The target is the MJ1316 RNA cyclic group end recognition domain-containing protein from a Thermoprotei archaeon.

Target sequence: MTCVFYKYVVFRLRDFFNKVIWDPRERPEDYVVIFLSRGAPDDREIVSLKNLIKVYHRGFEIRTESGVKYIPFHRIIRIVNIREGKIIFSSPRLDKRDDEARKG

Starting antibody Fv, numbered sequentially along its heavy (H:) and light (L:) chains: VH: QVQLQQSGPDVVRPGVSVKISCKGSGYTFTGYSMHWVKQSHAKSLEWIGVISPKSGKTKYNQKFKGKAAITVDKSSSTAYLELARLTSEDSAIYYCASIDLDTLLEYWGQGTSVTVSS VL: DIVLTQSPATLSVTPGDSVSLSCRASQTVGIVFHWYQQKSHESPRLLIKYVSHPDSGIPSRFSGSGSGTDFTLSINSVETEDFGMYFCQQARSYPRTFGAGTKLELK

Modelled complex:
């Protein structure tokens, strides 16, 4: 069950990142991604999809403050549209804050 | 309409403690972290800490460890800030603030003035 | 802790002037950088989020720019309602920290 759910999540995330790159109606700068990053403050990093470089089958490549990084989708904690204040994705495994929260 | 309603001003003597309340309404209280911020008379803002209302987990600014204690009562949708062993340095306005992203303080309470006088 | 240094401490202006407020971080904060406005006797109000995104209902005369360590809040044609304090904030790291503020006041 966990394996099947993981594959569904990877498929949905890949579709989302491809949409951000290729759909001219999307504004990449409207999106931020929070992900696990050992050694960063609170083991987390936050990046703008303005800096999104390339989408791969199981992750994406992005420019960060420390250079270009490949981030696997399974490290993503949360994706937010900051213009609308809406959560686009929340990891069931990694985002342990408030799973019952309704987001507007 | 999101609202954060704080308890009224307190004037206290040095050495005692005070407990400030912040009641959230117009949203799902357990879905958002609650932050506390101190504003001294020099107008500077200092982040005190945060609580997750669902889990009760807290994180504190090191400067306020041993001074501040943040708690919640989920049944009343109320967060609390307790300040211990007050001195004149603790005289300030204290704000609660809430937002979902851990990075933004979009909704602020009206502030609670604490005055420590001898 | 990441220190945010705001300059100038005070800007004295006439309505209609355009101004820029500066905030410099002691280390990079990436895009996790916000501006707040605080008018006299009021709570702080979120003004610009993530460097350059105005919050809902913020007049278009307010804009933010910058990256990494150097950030600017611009007010094009100041109005009398704009007088007050402006604070920058980083939330890249704990503890969250604020600048000491810039006071915008009538000349």
């Amino acid at each position: 069950m966990t394996c099947v759910f993981y594959k569904y999540v990877v498929f949905r995330l890949r579709d989302f990142f491809n949409k951000v790159i290729w759909d001219p109606r999307e504004r990449p700068e409207d999106y931020v991604v929070i992900f696990l990053s050992r050694g960063a403050p609170d083991d987390r990093e936050i990046v703008s999809l303005k800096n999104l470089i390339k989408v791969y089958h199981r992750g994406f490549e992005i420019r960060t403050e420390s250079g270009v990084k490949y981030i696997p989708f399974h490290r993503i904690i949360r994706i937010v549209n900051i213009r609308e204040g809406k959560i686009i994705f929340s990891s069931p495994r990694l985002d342990k804050r408030d799973d019952e929260a309704r987001k507007g | 309409q999101v609202q954060l309603q704080q308890s009224g001003p307190d004037v206290v003597r040095p050495g005692v403690s005070v407990k400030i309340s912040c009641k959230g309404s117009g949203y799902t209280f357990t879905g958002y972290s609650m932050h506390w911020v101190k504003q001294s008379h020099a107008k500077s803002l200092e982040w005190i800490g945060v609580i997750s209302p669902k889990s009760g987990k807290t994180k504190y600014n090191q400067k306020f460890k041993g001074k501040a204690a943040i708690t919640v009562d989920k049944s009343s949708s109320t967060a609390y800030l307790e300040l211990a062993r007050l001195t004149s340095e603790d005289s300030a306005i204290y704000y609660c603030a809430s937002i979902d992203l851990d990075t933004l303080l979009e909704y602020w309470g009206q502030g609670t003035s604490v005055t420590v006088s001898s | 802790d990441i220190v945010l240094t705001q300059s100038p401490a005070t800007l004295s202006v006439t309505p209609g002037d355009s101004v820029s407020l500066s905030c410099r971080a002691s280390q990079t904060v990436g895009i996790v950088f916000h501006w707040y406005q605080q008018k006299s006797h009021e709570s702080p109000r979120l003004l610009i989020k993530y460097v350059s995104h105005p919050d809902s209902g913020i007049p278009s005369r307010f804009s933010g720019s910058g990256s990494g360590t150097d950030f600017t809040l611009s007010i094009n044609s100041v109005e009398t309602e704009d007088f007050g304090m402006y604070f920058c904030q980083q939330a890249r790291s704990y503890p969250r920290t604020f600048g000491a503020g810039t006071k915008l006041e009538l000349k």

All structures and binding effects described here are predictions, and none has been measured.

## Variant 1

The combination of H:T30R, H:E106Q and L:R96W is predicted to be advantageous. These positions, in CDR-H1, CDR-H3 and CDR-L3, have no lasting target contact before or after. The pose shifts, and L:His53 trades a hydrogen bond to the target's Glu29 backbone for packing against its Arg83. The contacts do not explain the gain or single out a replacement. All three carry forward in the incumbent, the best design so far.

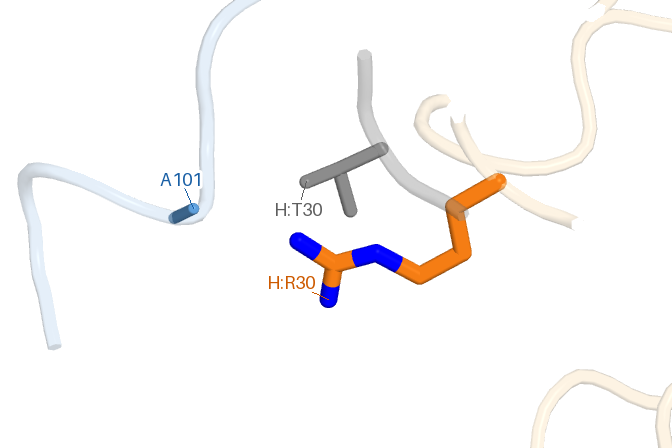
H:T30R near target Ala101, with the old side chain gray, the new one orange and the target blue. Here and below, any dashes link polar atoms that lie close in one sampled model; only those that persist from model to model count as bonds in the text.

## Variant 2

With H:K54G, H:Q106E and L:V32N, computed binding goes down. Glycine in CDR-H2 loses the lysine's contact with target Asp99 and Glu100, and polar L:Asn32 in CDR-L1 only grazes target Ile46, where valine packed. H:Glu106 stays clear of the target, and the pose shifts. Lost packing may be responsible, but the replacements are not tested separately. The incumbent stays.

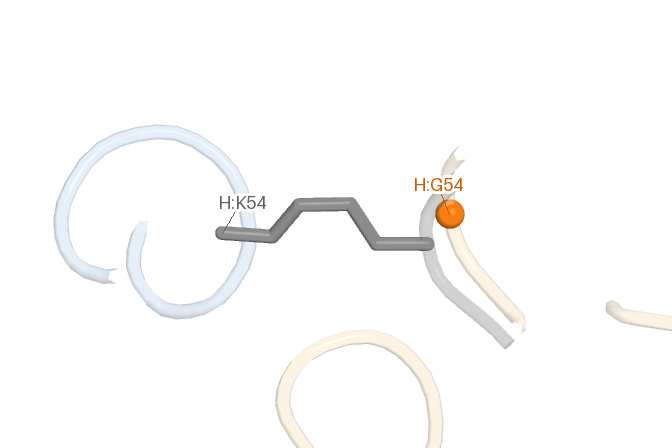
H:K54G, with the old binder laid onto the new pose and no target residue near enough to draw.

## Variant 3

L:H53Y makes computed binding go up. In CDR-L2, histidine hydrogen-bonds to target Asp30 and rests against target Ile82 and Arg83. Tyrosine keeps these contacts in a shifted pose and adds packing against target Glu29 and Asp30. Its longer side chain probably spans the two target segments better. This variant becomes the incumbent.

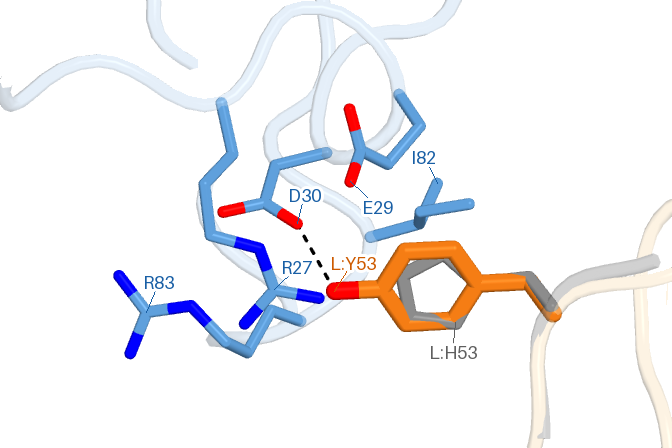
L:H53Y among target Arg27, Glu29, Asp30, Ile82 and Arg83.

## Variant 4

Together, H:K57R, L:Y53H and L:Y94S are predicted to be strongly damaging. H:Arg57 in CDR-H2 puts positive charge near target Arg102, L:His53 lacks tyrosine's contacts with target Asp30 and Arg83, and small L:Ser94 in CDR-L3 no longer reaches target Asp42. Both repulsion and lost contacts could contribute.

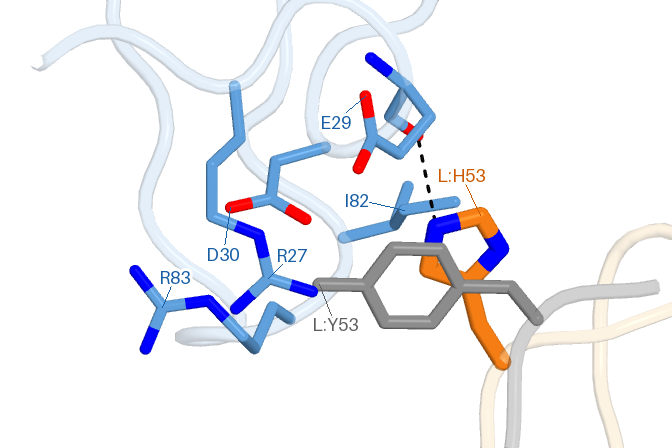
L:Y53H beside target Glu29, Asp30, Ile82 and Arg83.

## Variant 5

After H:G31D, H:K54G and L:Y53H, computed binding goes down sharply. H:Asp31 in CDR-H1 loses glycine's backbone hydrogen bond to target Arg97, while H:Gly54 gains one to target Asp98. L:His53 bonds to the target's Glu29 backbone but lets go of its Asp30 and Arg83. Given variant 3, removing the tyrosine likely explains part of the drop.

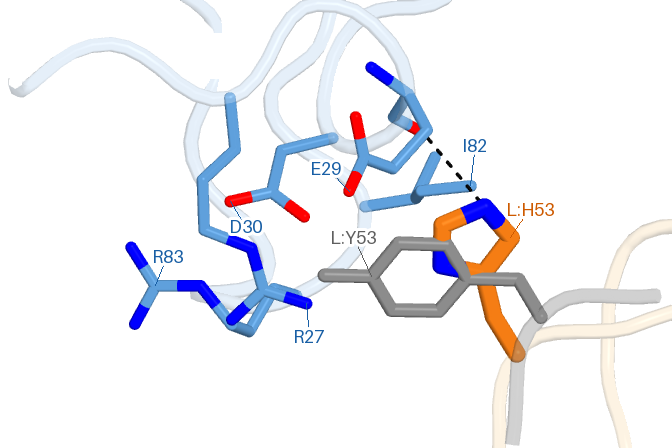
L:Y53H with target Arg27, Glu29, Asp30, Ile82 and Arg83.

## Variant 6

On its own, L:S93I is predicted to be damaging. Serine and isoleucine both lie against target Pro41, so extra hydrophobic bulk at this CDR-L3 position finds no new partner. The pose shifts, and H:Thr103 takes over from H:Leu101 at target Val80. The branched side chain may force a poorer overall fit.

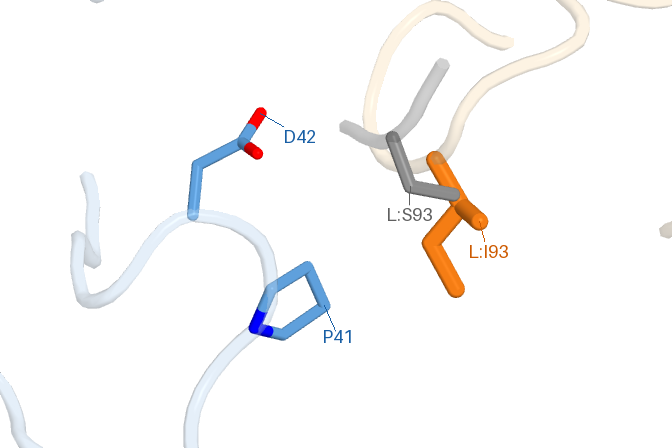
L:S93I next to target Pro41 and Asp42.

## Variant 7

With L:R92K in CDR-L3, computed binding goes down steeply. Arginine packs against target Pro41, whereas lysine only brushes it. Both are positively charged, which suggests that arginine's reach and flat guanidinium group are what suit the proline ring.

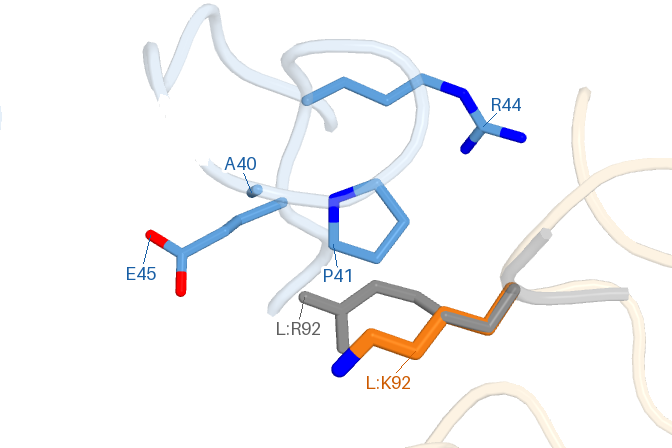
L:R92K near target Ala40, Pro41, Arg44 and Glu45.

## Variant 8

H:S52R is predicted to be tolerated, leaving binding about level. The CDR-H2 serine has no regular partner, while arginine forms a salt bridge with target Asp98. Meanwhile, L:Thr28 and the L:Gly68 backbone lose their hydrogen bonds to target Glu65, perhaps cancelling the benefit. The incumbent keeps serine.

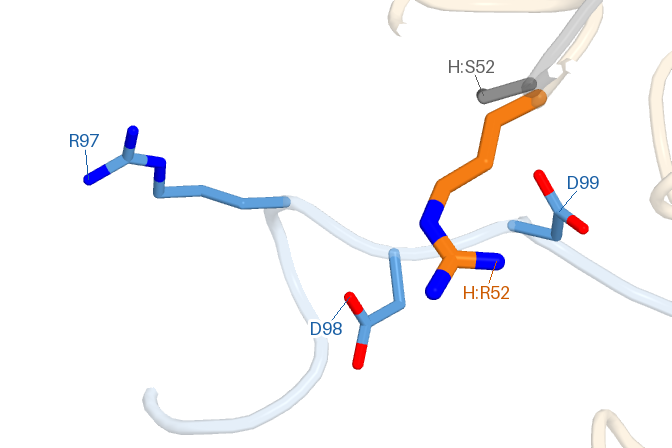
H:S52R beside target Arg97, Asp98 and Asp99.

## Variant 9

H:G31A leaves computed binding essentially unchanged. Alanine gives up glycine's backbone hydrogen bond to target Arg97 and only skims that residue and target Asp98. The bond therefore seems dispensable, but alanine offers no advantage and is not kept.

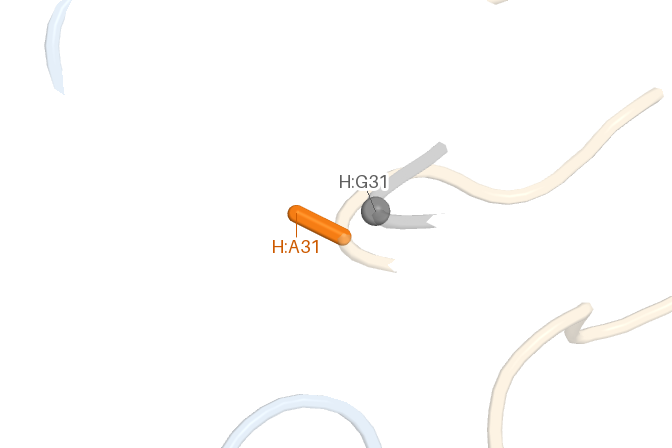
H:G31A, with no target residue close enough to draw.

## Variant 10

At the same position, H:G31W is predicted to be tolerated, with no clear gain. Tryptophan exchanges the backbone bond to target Arg97 for a hydrogen bond and packing with target Glu100. There appears to be room for a large ring here, though the incumbent retains glycine.

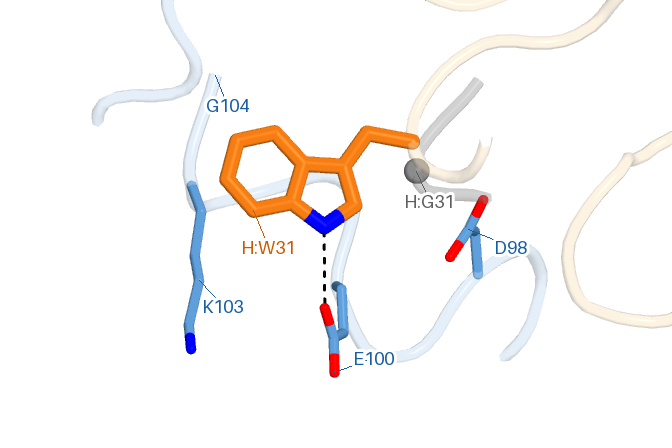
H:G31W among target Asp98, Glu100, Lys103 and Gly104.

## Variant 11

Combining H:D100N, L:Y53F and L:R92K is predicted to be severely damaging. H:Asn100 in CDR-H3 loses a faint contact with target Gly85, L:Phe53 loses target Glu29 and Asp30, and L:Lys92 hardly reaches target Pro41. In the shifted pose, H:Asp102 also loses its salt bridge to target Arg44. L:R92K is very costly alone, so it probably contributes here.

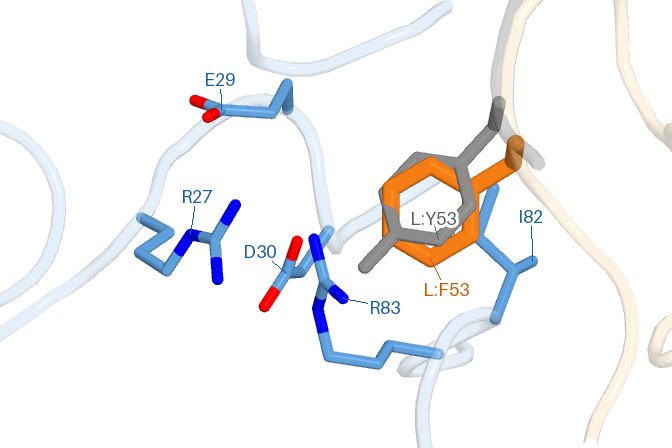
L:Y53F near target Glu29, Asp30, Ile82 and Arg83.

## Variant 12

With H:S52M, H:K59M and H:L101F, computed binding holds steady. In CDR-H2, H:Met52 just reaches target Asp98, and H:Met59, like the lysine, has no lasting partner. In CDR-H3, H:Phe101 preserves leucine's packing against target Val80 and Ile82 and adds target Gly85. This patch seems to accept either hydrophobic side chain. The incumbent is unchanged.

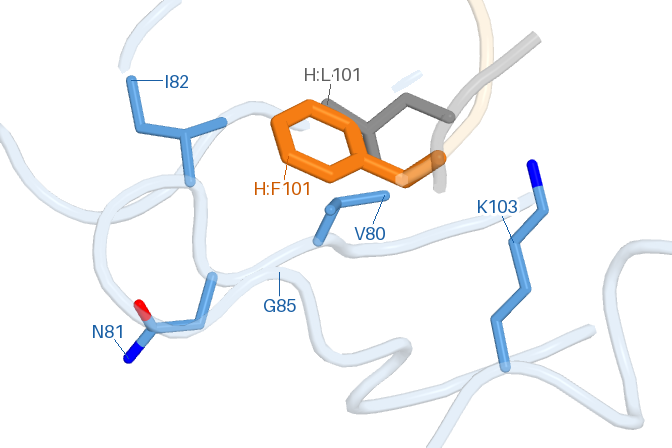
H:L101F with target Val80, Asn81, Ile82, Gly85 and Lys103.

## Variant 13

The replacements L:Y50W, L:Y53W and L:S93W are predicted to be highly damaging. In the incumbent, the two CDR-L2 tyrosines share target Ile82, and L:Ser93 meets target Pro41. The tryptophans may overcrowd these sites, but the variant cannot be placed reliably on the target, so its contacts are unknown.

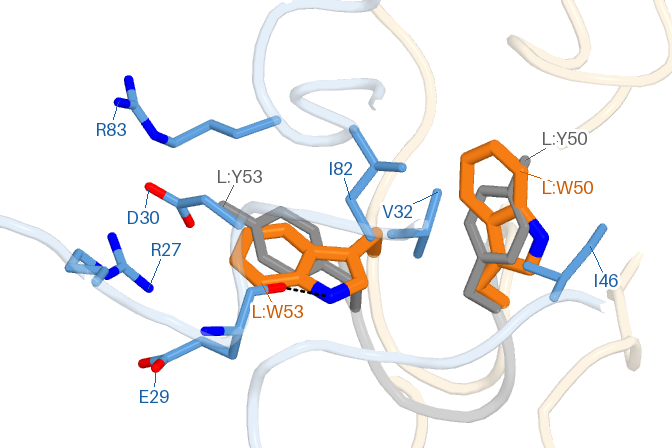
L:Y53W and L:Y50W near target Glu29, Asp30, Val32, Ile46, Ile82 and Arg83.

## Variant 14

For L:I31D, L:Y53H and L:S93N, computed binding goes down markedly. No dependable binding geometry emerges. The incumbent's L:Ile31, in CDR-L1, lies along target Ile46, Val47 and Ser48, a largely hydrophobic stretch of strand that would plausibly disfavor aspartate. That effect cannot be separated from the loss of L:Tyr53 or the change beside target Pro41.

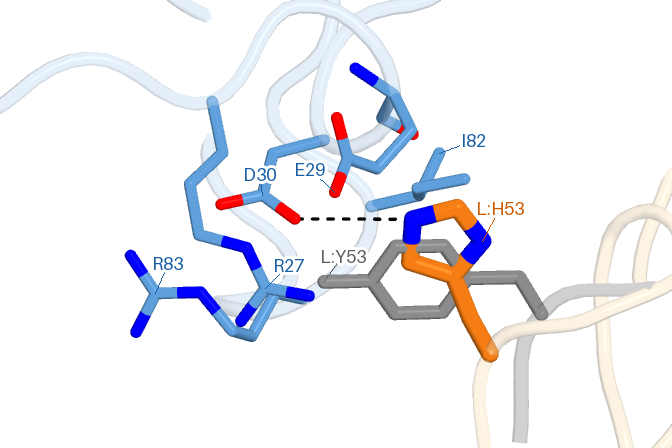
L:Y53H alongside target Glu29, Asp30, Ile82 and Arg83.

## Variant 15

By itself, L:Y53F is predicted to be strongly damaging. Phenylalanine still meets target Ile82 and Arg83 but loses the hydrogen bond to target Asp30 and the packing there and at target Glu29. Light-chain contacts with target Val32 and Glu65 also change. Since only the hydroxyl is removed, it probably anchors the ring at this acidic part of the target.

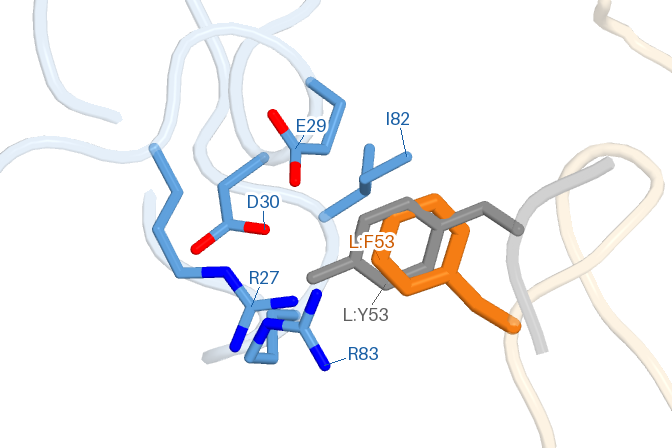
L:Y53F among target Arg27, Glu29, Asp30, Ile82 and Arg83.

## Variant 16

With H:S55A, L:G30I and L:S93F, computed binding goes down substantially. In the incumbent, H:Ser55 in CDR-H2 has no steady partner, L:Gly30 in CDR-L1 grazes target Glu65, and L:Ser93 touches target Pro41. Added bulk in the light-chain loops may obstruct docking, but the modelled complex is too uncertain to show a cause.

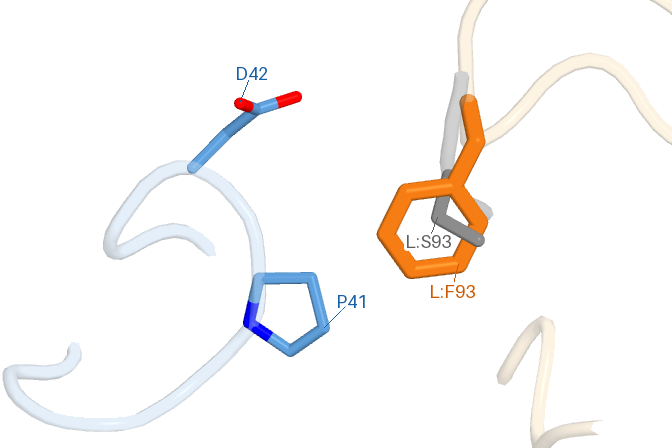
L:S93F beside target Pro41 and Asp42.

## What the predictions favor

The best design overall is variant 3, carrying H:T30R, H:E106Q, L:H53Y and L:R96W. Its predicted binding is far better than the starting design's, with moderate confidence in the modelled interface.

Final sequence: VH: QVQLQQSGPDVVRPGVSVKISCKGSGYTFRGYSMHWVKQSHAKSLEWIGVISPKSGKTKYNQKFKGKAAITVDKSSSTAYLELARLTSEDSAIYYCASIDLDTLLQYWGQGTSVTVSS VL: DIVLTQSPATLSVTPGDSVSLSCRASQTVGIVFHWYQQKSHESPRLLIKYVSYPDSGIPSRFSGSGSGTDFTLSINSVETEDFGMYFCQQARSYPWTFGAGTKLELK

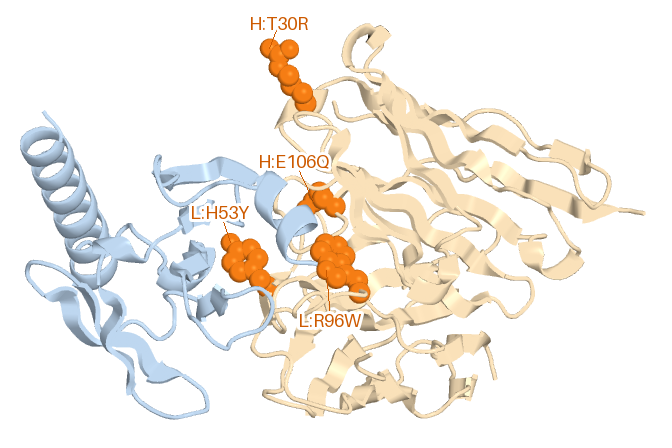
The final complex, with the target pale blue, the binder pale orange and side chains that differ from the start as orange spheres.

The clearest preferences lie in the light chain. The predictions favor L:Tyr53, whose ring meets target Ile82 and Arg83 and whose hydroxyl can bond to target Asp30. At target Pro41, they favor L:Arg92 over lysine and small L:Ser93 over isoleucine.

Hydrophobic L:Ile31 and L:Val32 cover target Ile46, aromatic L:Tyr50 meets target Val32 and Ile82, and L:Tyr94 rests against target Asp42. These look worth keeping, although they are replaced only in combinations. In the heavy chain, either H:Leu101 or phenylalanine suits target Val80 and Ile82. Acidic H:Asp102, which is never varied, pairs with target Arg44 and Arg78.

The predictions argue against histidine or phenylalanine in place of L:Tyr53 and, more tentatively, against added bulk in the light-chain contact loops or polar side chains facing target Ile46. New contacts from H:Trp31 or H:Arg52 to the target's charged C-terminal stretch are tolerated but bring no computed gain.